Biochemist: The target is an MmpS family membrane protein from Cytophagia: MKALAITLITVLTFFTACSSDDDNQVQSKSRTLRYELTGNFSGSNSIAAYTTASGGTVTEQITSLPWNKEITFDSSVAGANLVVSGAGGSLGQQVTMVIKRGGNTLGTPITATVDMSGTFTISSPVIIF

The starting binder is a nanobody: QVQLVESGGGSVQAGGSLRLSCAASGYTWNIAHIAWFRQAPGKGDERVAVILFLFGMTNYADSVKGRFTISQDNAKNTVYLQMNSLKPEDTALYYCASRERMTKPYYETNWGQGTQVTVSS

Computed backbone of the complex, before any changes:
Amino acid sequence: MKALAITLITVLTFFTACSSDDDNQVQSKSRTLRYELTGNFSGSNSIAAYTTASGGTVTEQITSLPWNKEITFDSSVAGANLVVSGAGGSLGQQVTMVIKRGGNTLGTPITATVDMSGTFTISSPVIIF
Amino acid sequence: QVQLVESGGGSVQAGGSLRLSCAASGYTWNIAHIAWFRQAPGKGDERVAVILFLFGMTNYADSVKGRFTISQDNAKNTVYLQMNSLKPEDTALYYCASRERMTKPYYETNWGQGTQVTVSS
């Protein structure tokens, strides 16, 4: 039986944003990512799938927002991403993902909107180390 | 694009069972979820059940919990709605919808045409 699976590997869609001339060290060599998920999603049935520090994949149930996860990746890990899906919400609710690398915001916030089915799916780009 | 075709509707007496199918074709690898909706005479659309393909997560409307089960057969690109202990209040046009994942910041919804379910007392 083959499942319709969400692939955790995407073609590079990550926009490398250059912030203003001050203090921008953000996309340097840090191997620490922090995912911050916020919003008004009211469902109780969300799951995150993400790359572990050792390069595997795990799933984790999300029971409420905000939800945060910080991971420092082993040197053998070439890239990482996060996908979250949730159910049981209401049309028009929003979920926002902020990604930080070495404590600094990476790119711009990503937003997903809950549809008529009461669901959302939100994905990070693949972050390359 | 994804196309959705429902089947399995029909007439049944209260207490009976039916199994609906939602067959997906086209770019099915992009589907994030499939949901069943129903539209009863004189009422708006009701979300009945959803299955999220990432983890097989399911969610049900309170009115059908314990009686309906949504499931998937990924080899056939088909989602089923098993409806047990049917009540006259379950009479409706049942249709499925899908949403694609991971392509753009806005979402896309594809809809089937529906299959009629009639439950007589």

With each chain numbered sequentially, how does it sit?

Structural biologist: All structures and outcomes here are computed, not measured. The nanobody lays CDR2 across the target's strands, around Ile47, Val83, Ser85 and Thr119. Its framework meets the target loop carrying Met116 and Ser117, while CDR1 and CDR3 reach neighbouring Asp115.

Biochemist: Take the binder substitutions p.Leu52Ile and p.Arg99Lys. In CDR2, Leu52 rests on target Ser85, Gly86, Ala87 and Thr119; in CDR3, Arg99 forms a salt bridge with target Asp115. What happens?

Structural biologist: The pair is expected to enhance affinity, and this mutant becomes the running best. The pose shifts, Ile52 keeps those contacts except Ala87, and Lys99 only grazes Asp115. Binder Phe55 gains target Ala48, but the contacts don't readily explain the improvement.

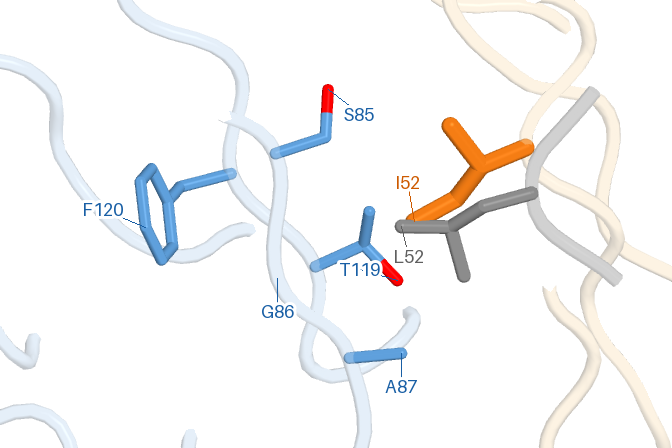
Substitution p.Leu52Ile near target Ser85, Gly86 and Thr119, with the old side chain gray, the new orange and target residues blue. The close-ups each come from a single predicted structure, whose polar contacts are dashed; the description keeps to bonds found in a majority of the models.

Biochemist: What about p.Ala35Asn and p.Lys104Ala? Ala35 in CDR1 brushes target Ser117, and Lys104 in CDR3 has no steady partner.

Structural biologist: Computed binding goes down sharply, and no reliable pose emerges. Asparagine may crowd a spot suited to alanine, though either substitution could be responsible.

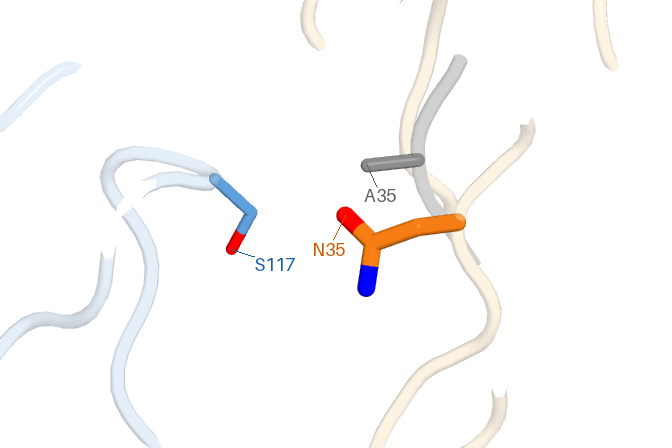
Substitution p.Ala35Asn beside target Ser117.

Biochemist: Consider p.Phe55Tyr, p.Asn59Thr and p.Arg101Leu. In CDR2, Phe55 covers target Ile47, Ala48, Ala49, Thr59 and Ser85, and Asn59 meets target Ala87. Arg101 in CDR3 skims target Val83 and Ser123.

Structural biologist: This mutant ranks far lower, with no dependable placement. Tyrosine's hydroxyl might be costly to bury on that largely nonpolar patch, but its effect isn't isolated.

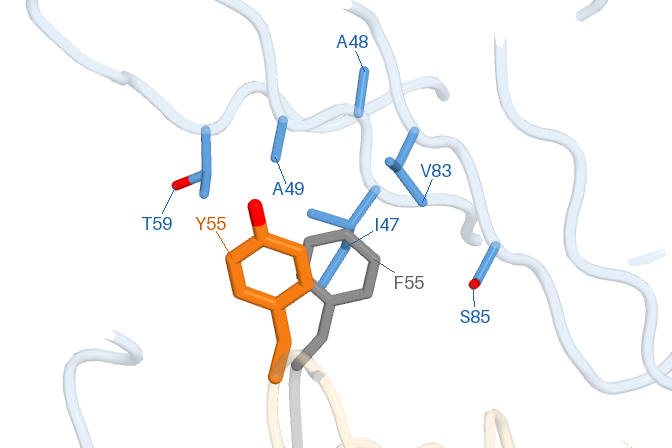
Substitution p.Phe55Tyr, laid onto the earlier pose, near target Ile47, Ala49 and Thr59.

Biochemist: And p.Phe53Ser, p.Phe55Ala and p.Arg101Tyr? Phe55 and Arg101 sit as just described, while Phe53 in CDR2 lacks a lasting contact.

Structural biologist: The predicted effect is strongly negative, and the pose is uncertain. Alanine plausibly leaves bare the hydrophobic surface that Phe55 covers, although the other substitutions may contribute.

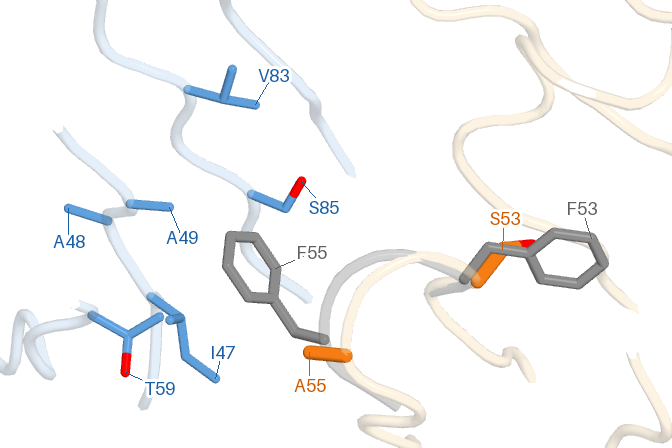
Substitutions p.Phe55Ala and p.Phe53Ser, overlaid on the earlier pose, with target Ile47, Ala49 and Val83.

Biochemist: Next come p.Leu54Gly, p.Asn59Leu, p.Lys99Ser and p.Arg101Tyr. In CDR2, Leu54 leans on target Val83 and Asn59 on target Ala87; Lys99 and Arg101 make their glancing contacts.

Structural biologist: Together they are predicted to weaken binding greatly. Glycine could remove packing and loosen CDR2, but without a trustworthy pose the cause stays open.

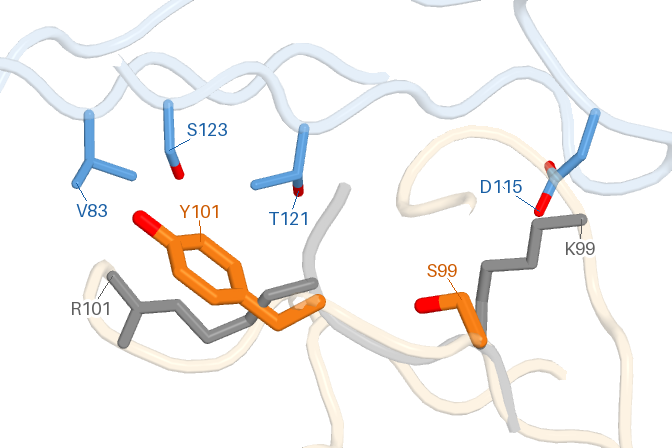
Substitutions p.Arg101Tyr and p.Lys99Ser, overlaid on the earlier pose, with target Val83, Asp115 and Ser123.

Biochemist: How do p.Phe53Gly and p.Asn59His fare? Of the old residues, only Asn59 has a steady partner, target Ala87.

Structural biologist: They rank far below the running best, with no convincing pose. Histidine may be too bulky there, or glycine may make CDR2 too flexible.

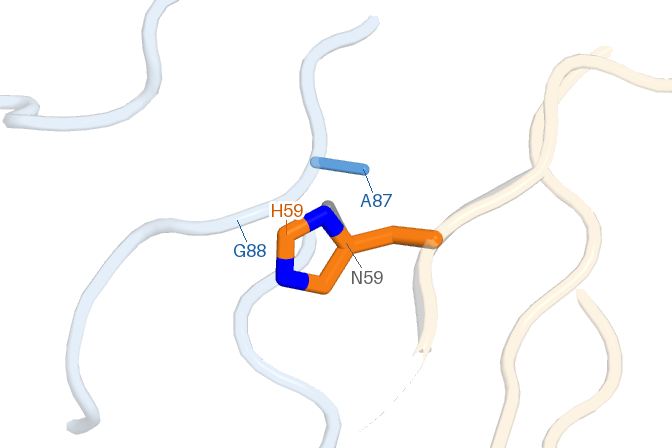
Substitution p.Asn59His, placed on the earlier pose, beside target Ala87 and Gly88.

Biochemist: Now p.Ala35Asn, p.Val50Thr, p.Met57Leu and p.Met102Leu. Ala35 grazes target Ser117, which Val50 in CDR2 rests against. Met57, also in CDR2, covers target Asn45, Ile47 and Gly86, and Met102 in CDR3 touches target Ala112.

Structural biologist: This set is expected to reduce affinity substantially, and its placement is unresolved. Both mutants containing Asn35 fare badly, which casts suspicion on it without isolating it.

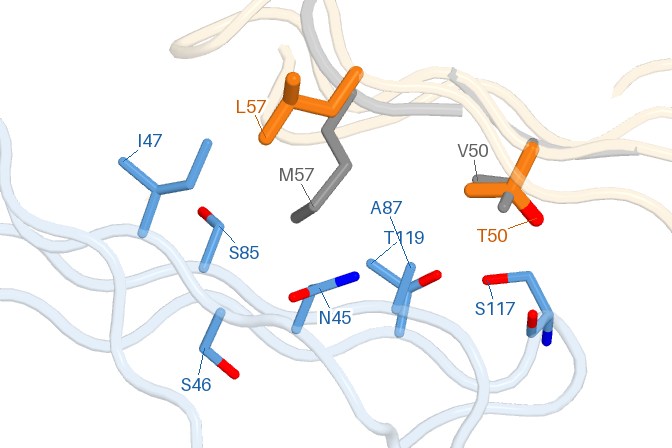
Substitutions p.Met57Leu and p.Val50Thr, overlaid on the earlier pose, with target Asn45, Ile47 and Ser117.

Biochemist: What of p.His33Ala, p.Met57Leu, p.Met102Thr and p.Pro105Asn? His33 in CDR1 hydrogen-bonds to target Asp115 and Ser117 and touches Thr119. The methionines sit as before, and Pro105 in CDR3 has no steady partner.

Structural biologist: Computed binding goes up markedly, and all four enter the running best. In a shifted pose, Ala33 and Thr102 make no steady contact, Leu57 adds target Ala87, and Asn105 hydrogen-bonds to the backbone of target Ser123. Framework Arg47 gains bonds to the target backbone at Gly89 and Met116. Trimming His33 may let the binder settle differently, but the credit belongs to the group.

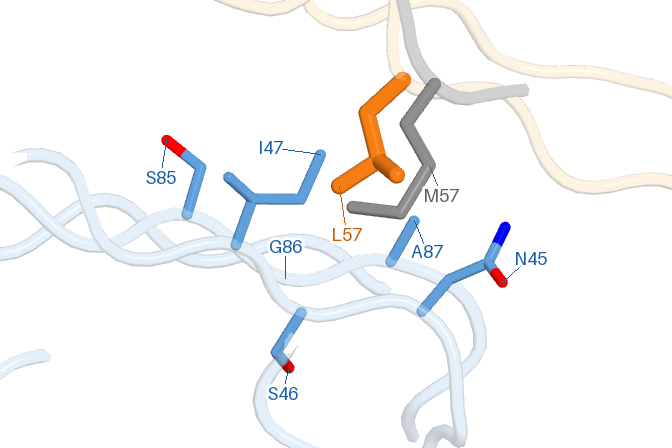
Substitution p.Met57Leu among target Asn45, Ile47, Gly86 and Ala87.

Biochemist: Then p.Leu54Arg, p.Lys104Leu and p.Tyr107Phe? Leu54 contacts target Val83, Lys104 now hydrogen-bonds to the backbone of target Ser124, and Tyr107 in CDR3 just reaches target Thr121.

Structural biologist: The predicted effect is positive, so all three are carried forward. Arg54 still lies against Val83, presumably through its aliphatic stem. Leu104 gives up the hydrogen bond and rests on target Ser123, while Phe107 settles onto Thr121. Closer nonpolar packing by CDR3 may account for the gain.

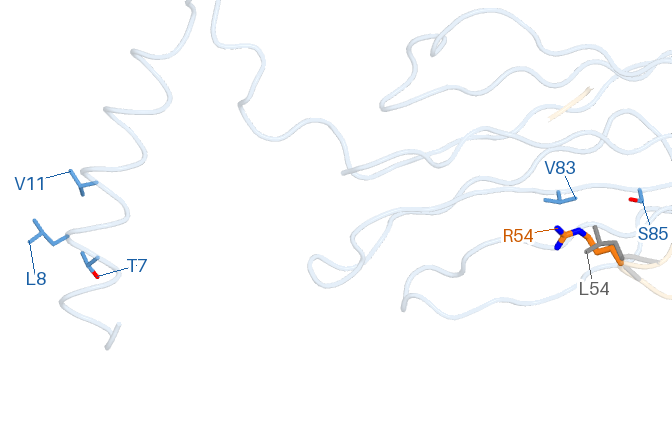
Substitution p.Leu54Arg near target Val83 and Ser85.

Biochemist: What follows from p.Thr103Ala and p.Tyr106Asp? Neither CDR3 residue steadily touches the target.

Structural biologist: Computed binding is essentially unchanged, and the running best stays. The replacements also lack partners, which probably explains the tolerance.

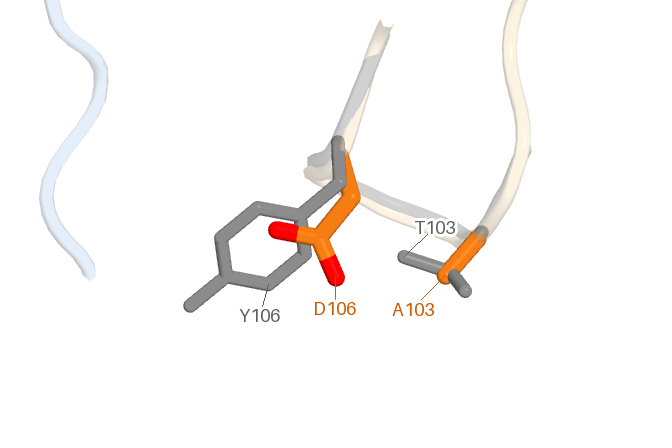
Substitutions p.Thr103Ala and p.Tyr106Asp, with no target residue close enough to draw.

Biochemist: Suppose p.Thr103Ala comes with p.Glu100Thr, at another CDR3 position without a steady contact.

Structural biologist: That mutant ranks about level and isn't kept. Neither new residue engages the target, so Glu100's charge seems dispensable.

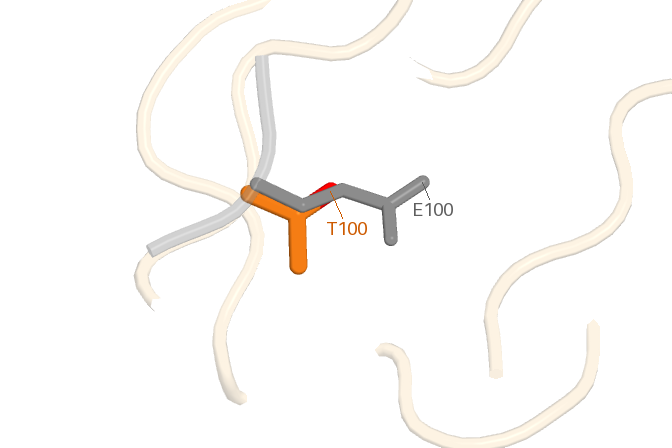
Substitution p.Glu100Thr, with no target residue near enough to show.

Biochemist: How about p.Ile52His and p.Leu104Ile? Ile52 sits against target Ser85 and Thr119, and Leu104 against target Ser123.

Structural biologist: They are predicted to weaken binding severely. Ile104 retains Ser123; His52 keeps Thr119 and hydrogen-bonds to target Thr121, but leaves Ser85. The pose shifts, and binder Leu57 and Asn59 lose target Ala87. The polar ring may disturb CDR2 packing more than its hydrogen bond repays.

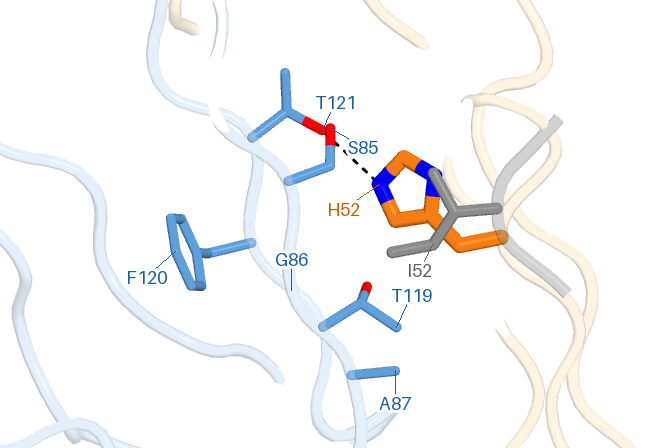
Substitution p.Ile52His near target Ser85, Thr119 and Thr121.

Biochemist: And p.Trp29Ser, p.Ile52Val, p.Glu100Thr and p.Tyr106Gly? Ile52 has those same partners; Trp29 in CDR1 and the other two have no stable ones.

Structural biologist: The predicted effect is roughly neutral, leaving the running best in place. Val52 holds target Thr119 but not Ser85, suggesting that a smaller branched side chain can suffice.

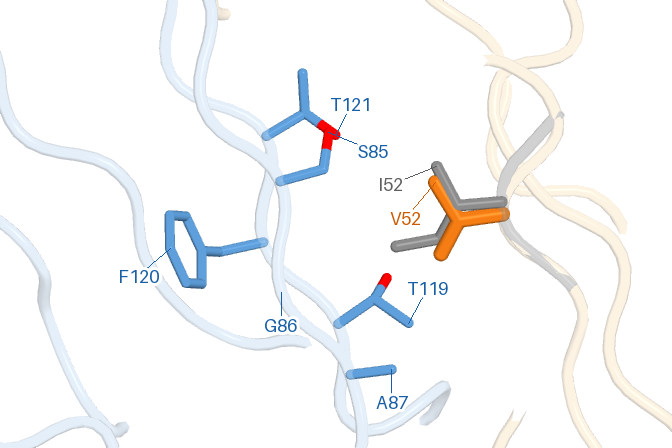
Substitution p.Ile52Val beside target Ser85 and Thr119.

Biochemist: What if p.Ile52Val accompanies p.Arg54Tyr and p.Asn105Glu? Arg54 meets target Val83, while Asn105 touches target Ile110 and Ser123, bonding to the latter's backbone.

Structural biologist: Computed binding goes down steeply. Val52 keeps target Thr119, and Tyr54 spreads over target Ala3, Ala49 and Val83. Glu105 retains only Ile110, although binder Arg101 gains a bond to Ser123. Since valine is tolerated in the previous mutant, the tyrosine or the lost backbone bond is the likelier cause.

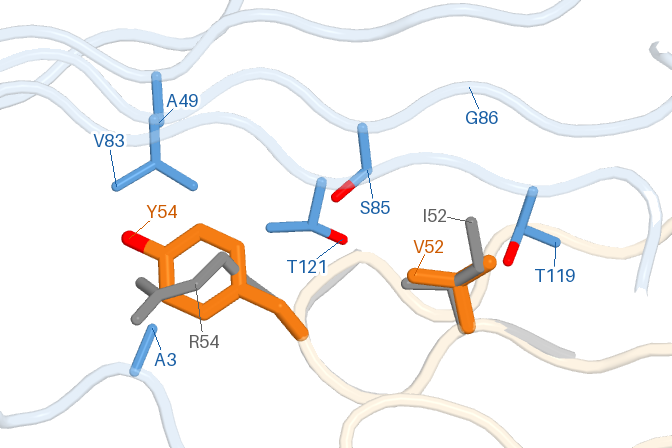
Substitutions p.Ile52Val and p.Arg54Tyr with target Ala49, Val83 and Thr119.

Biochemist: Take p.Val50Asp and p.Arg54Lys. Val50 now rests on target Thr119, and Arg54 on target Val83.

Structural biologist: The pair is expected to reduce affinity greatly, and no credible pose results. Lysine is a conservative replacement, so burying aspartate's charge seems the more probable problem.

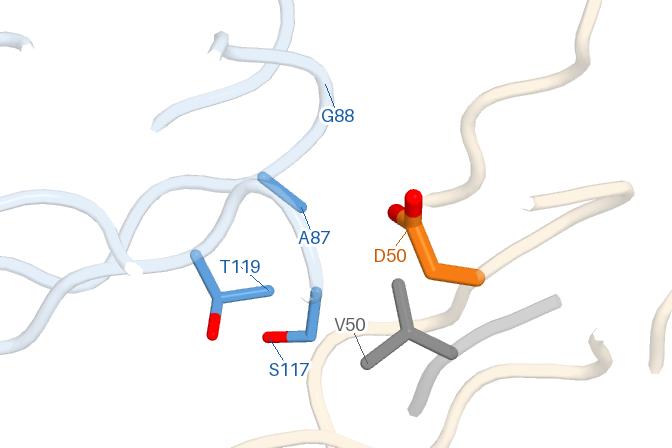
Substitution p.Val50Asp near target Ser117 and Thr119.

Biochemist: What about p.Asn59Asp, p.Leu104Val and p.Asn105Gln? Asn59 lies on target Ala87 and Gly88, Leu104 on target Ser123, and Asn105 bonds to that serine's backbone.

Structural biologist: This mutant ranks lower. Asp59 keeps its neighbours and Gln105 the backbone bond, but Val104 and Gln105 pack less against Ser123, and binder Arg47 loses its bond to target Met116. Looser packing or the added charge could be responsible.

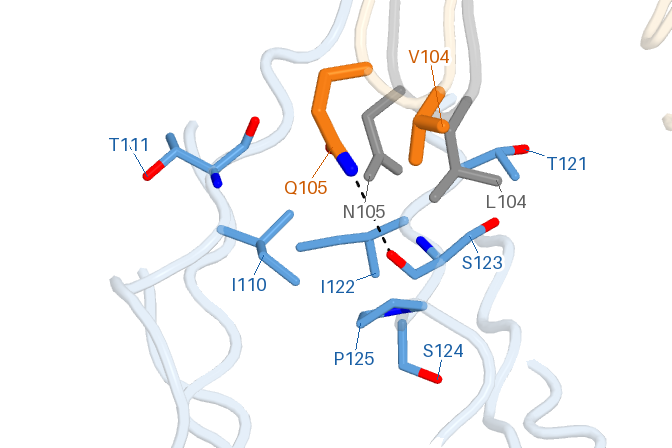
Substitutions p.Asn105Gln and p.Leu104Val near target Ile110 and Ser123.

Biochemist: Which design is best overall?

Structural biologist: The one combining p.His33Ala, p.Leu52Ile, p.Leu54Arg, p.Met57Leu, p.Arg99Lys, p.Met102Thr, p.Lys104Leu, p.Pro105Asn and p.Tyr107Phe. It ranks far higher than the start and has a confidently predicted interface, in which Lys99 forms a salt bridge with target Asp115 and hydrogen-bonds to target Thr119.

Its sequence is: QVQLVESGGGSVQAGGSLRLSCAASGYTWNIAAIAWFRQAPGKGDERVAVIIFRFGLTNYADSVKGRFTISQDNAKNTVYLQMNSLKPEDTALYYCASKERTTLNYFETNWGQGTQVTVSS

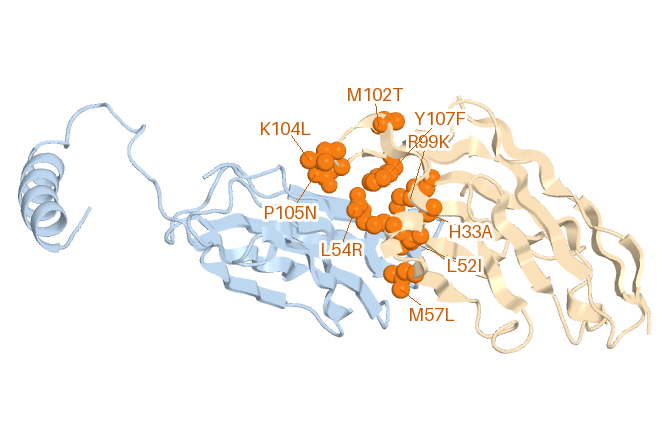
The whole final complex, with the target pale blue, the binder pale orange and side chains that differ from the start as orange spheres.

Biochemist: So what does this target want from a binder?

Structural biologist: The predictions favor a largely nonpolar CDR2 face over the target's strands: valine at binder position 50, isoleucine or valine at 52, phenylalanine at 55 and leucine at 57, flanked by Arg54 and Asn59. In CDR3 they favor hydrophobic Leu104 and Phe107 against target Ser123 and Thr121. The polar anchors are binder Lys99 at target Asp115, and binder Asn105 and Arg47 on the target's backbone, while framework Phe37 and Trp111 cover target Met116.

Binder positions 29, 100, 103 and 106 appear tolerant. The predictions argue against aspartate at 50, histidine at 52, asparagine at 35, and replacing Phe55, Asn59 or Asn105, though each warning rests on mutants with several substitutions.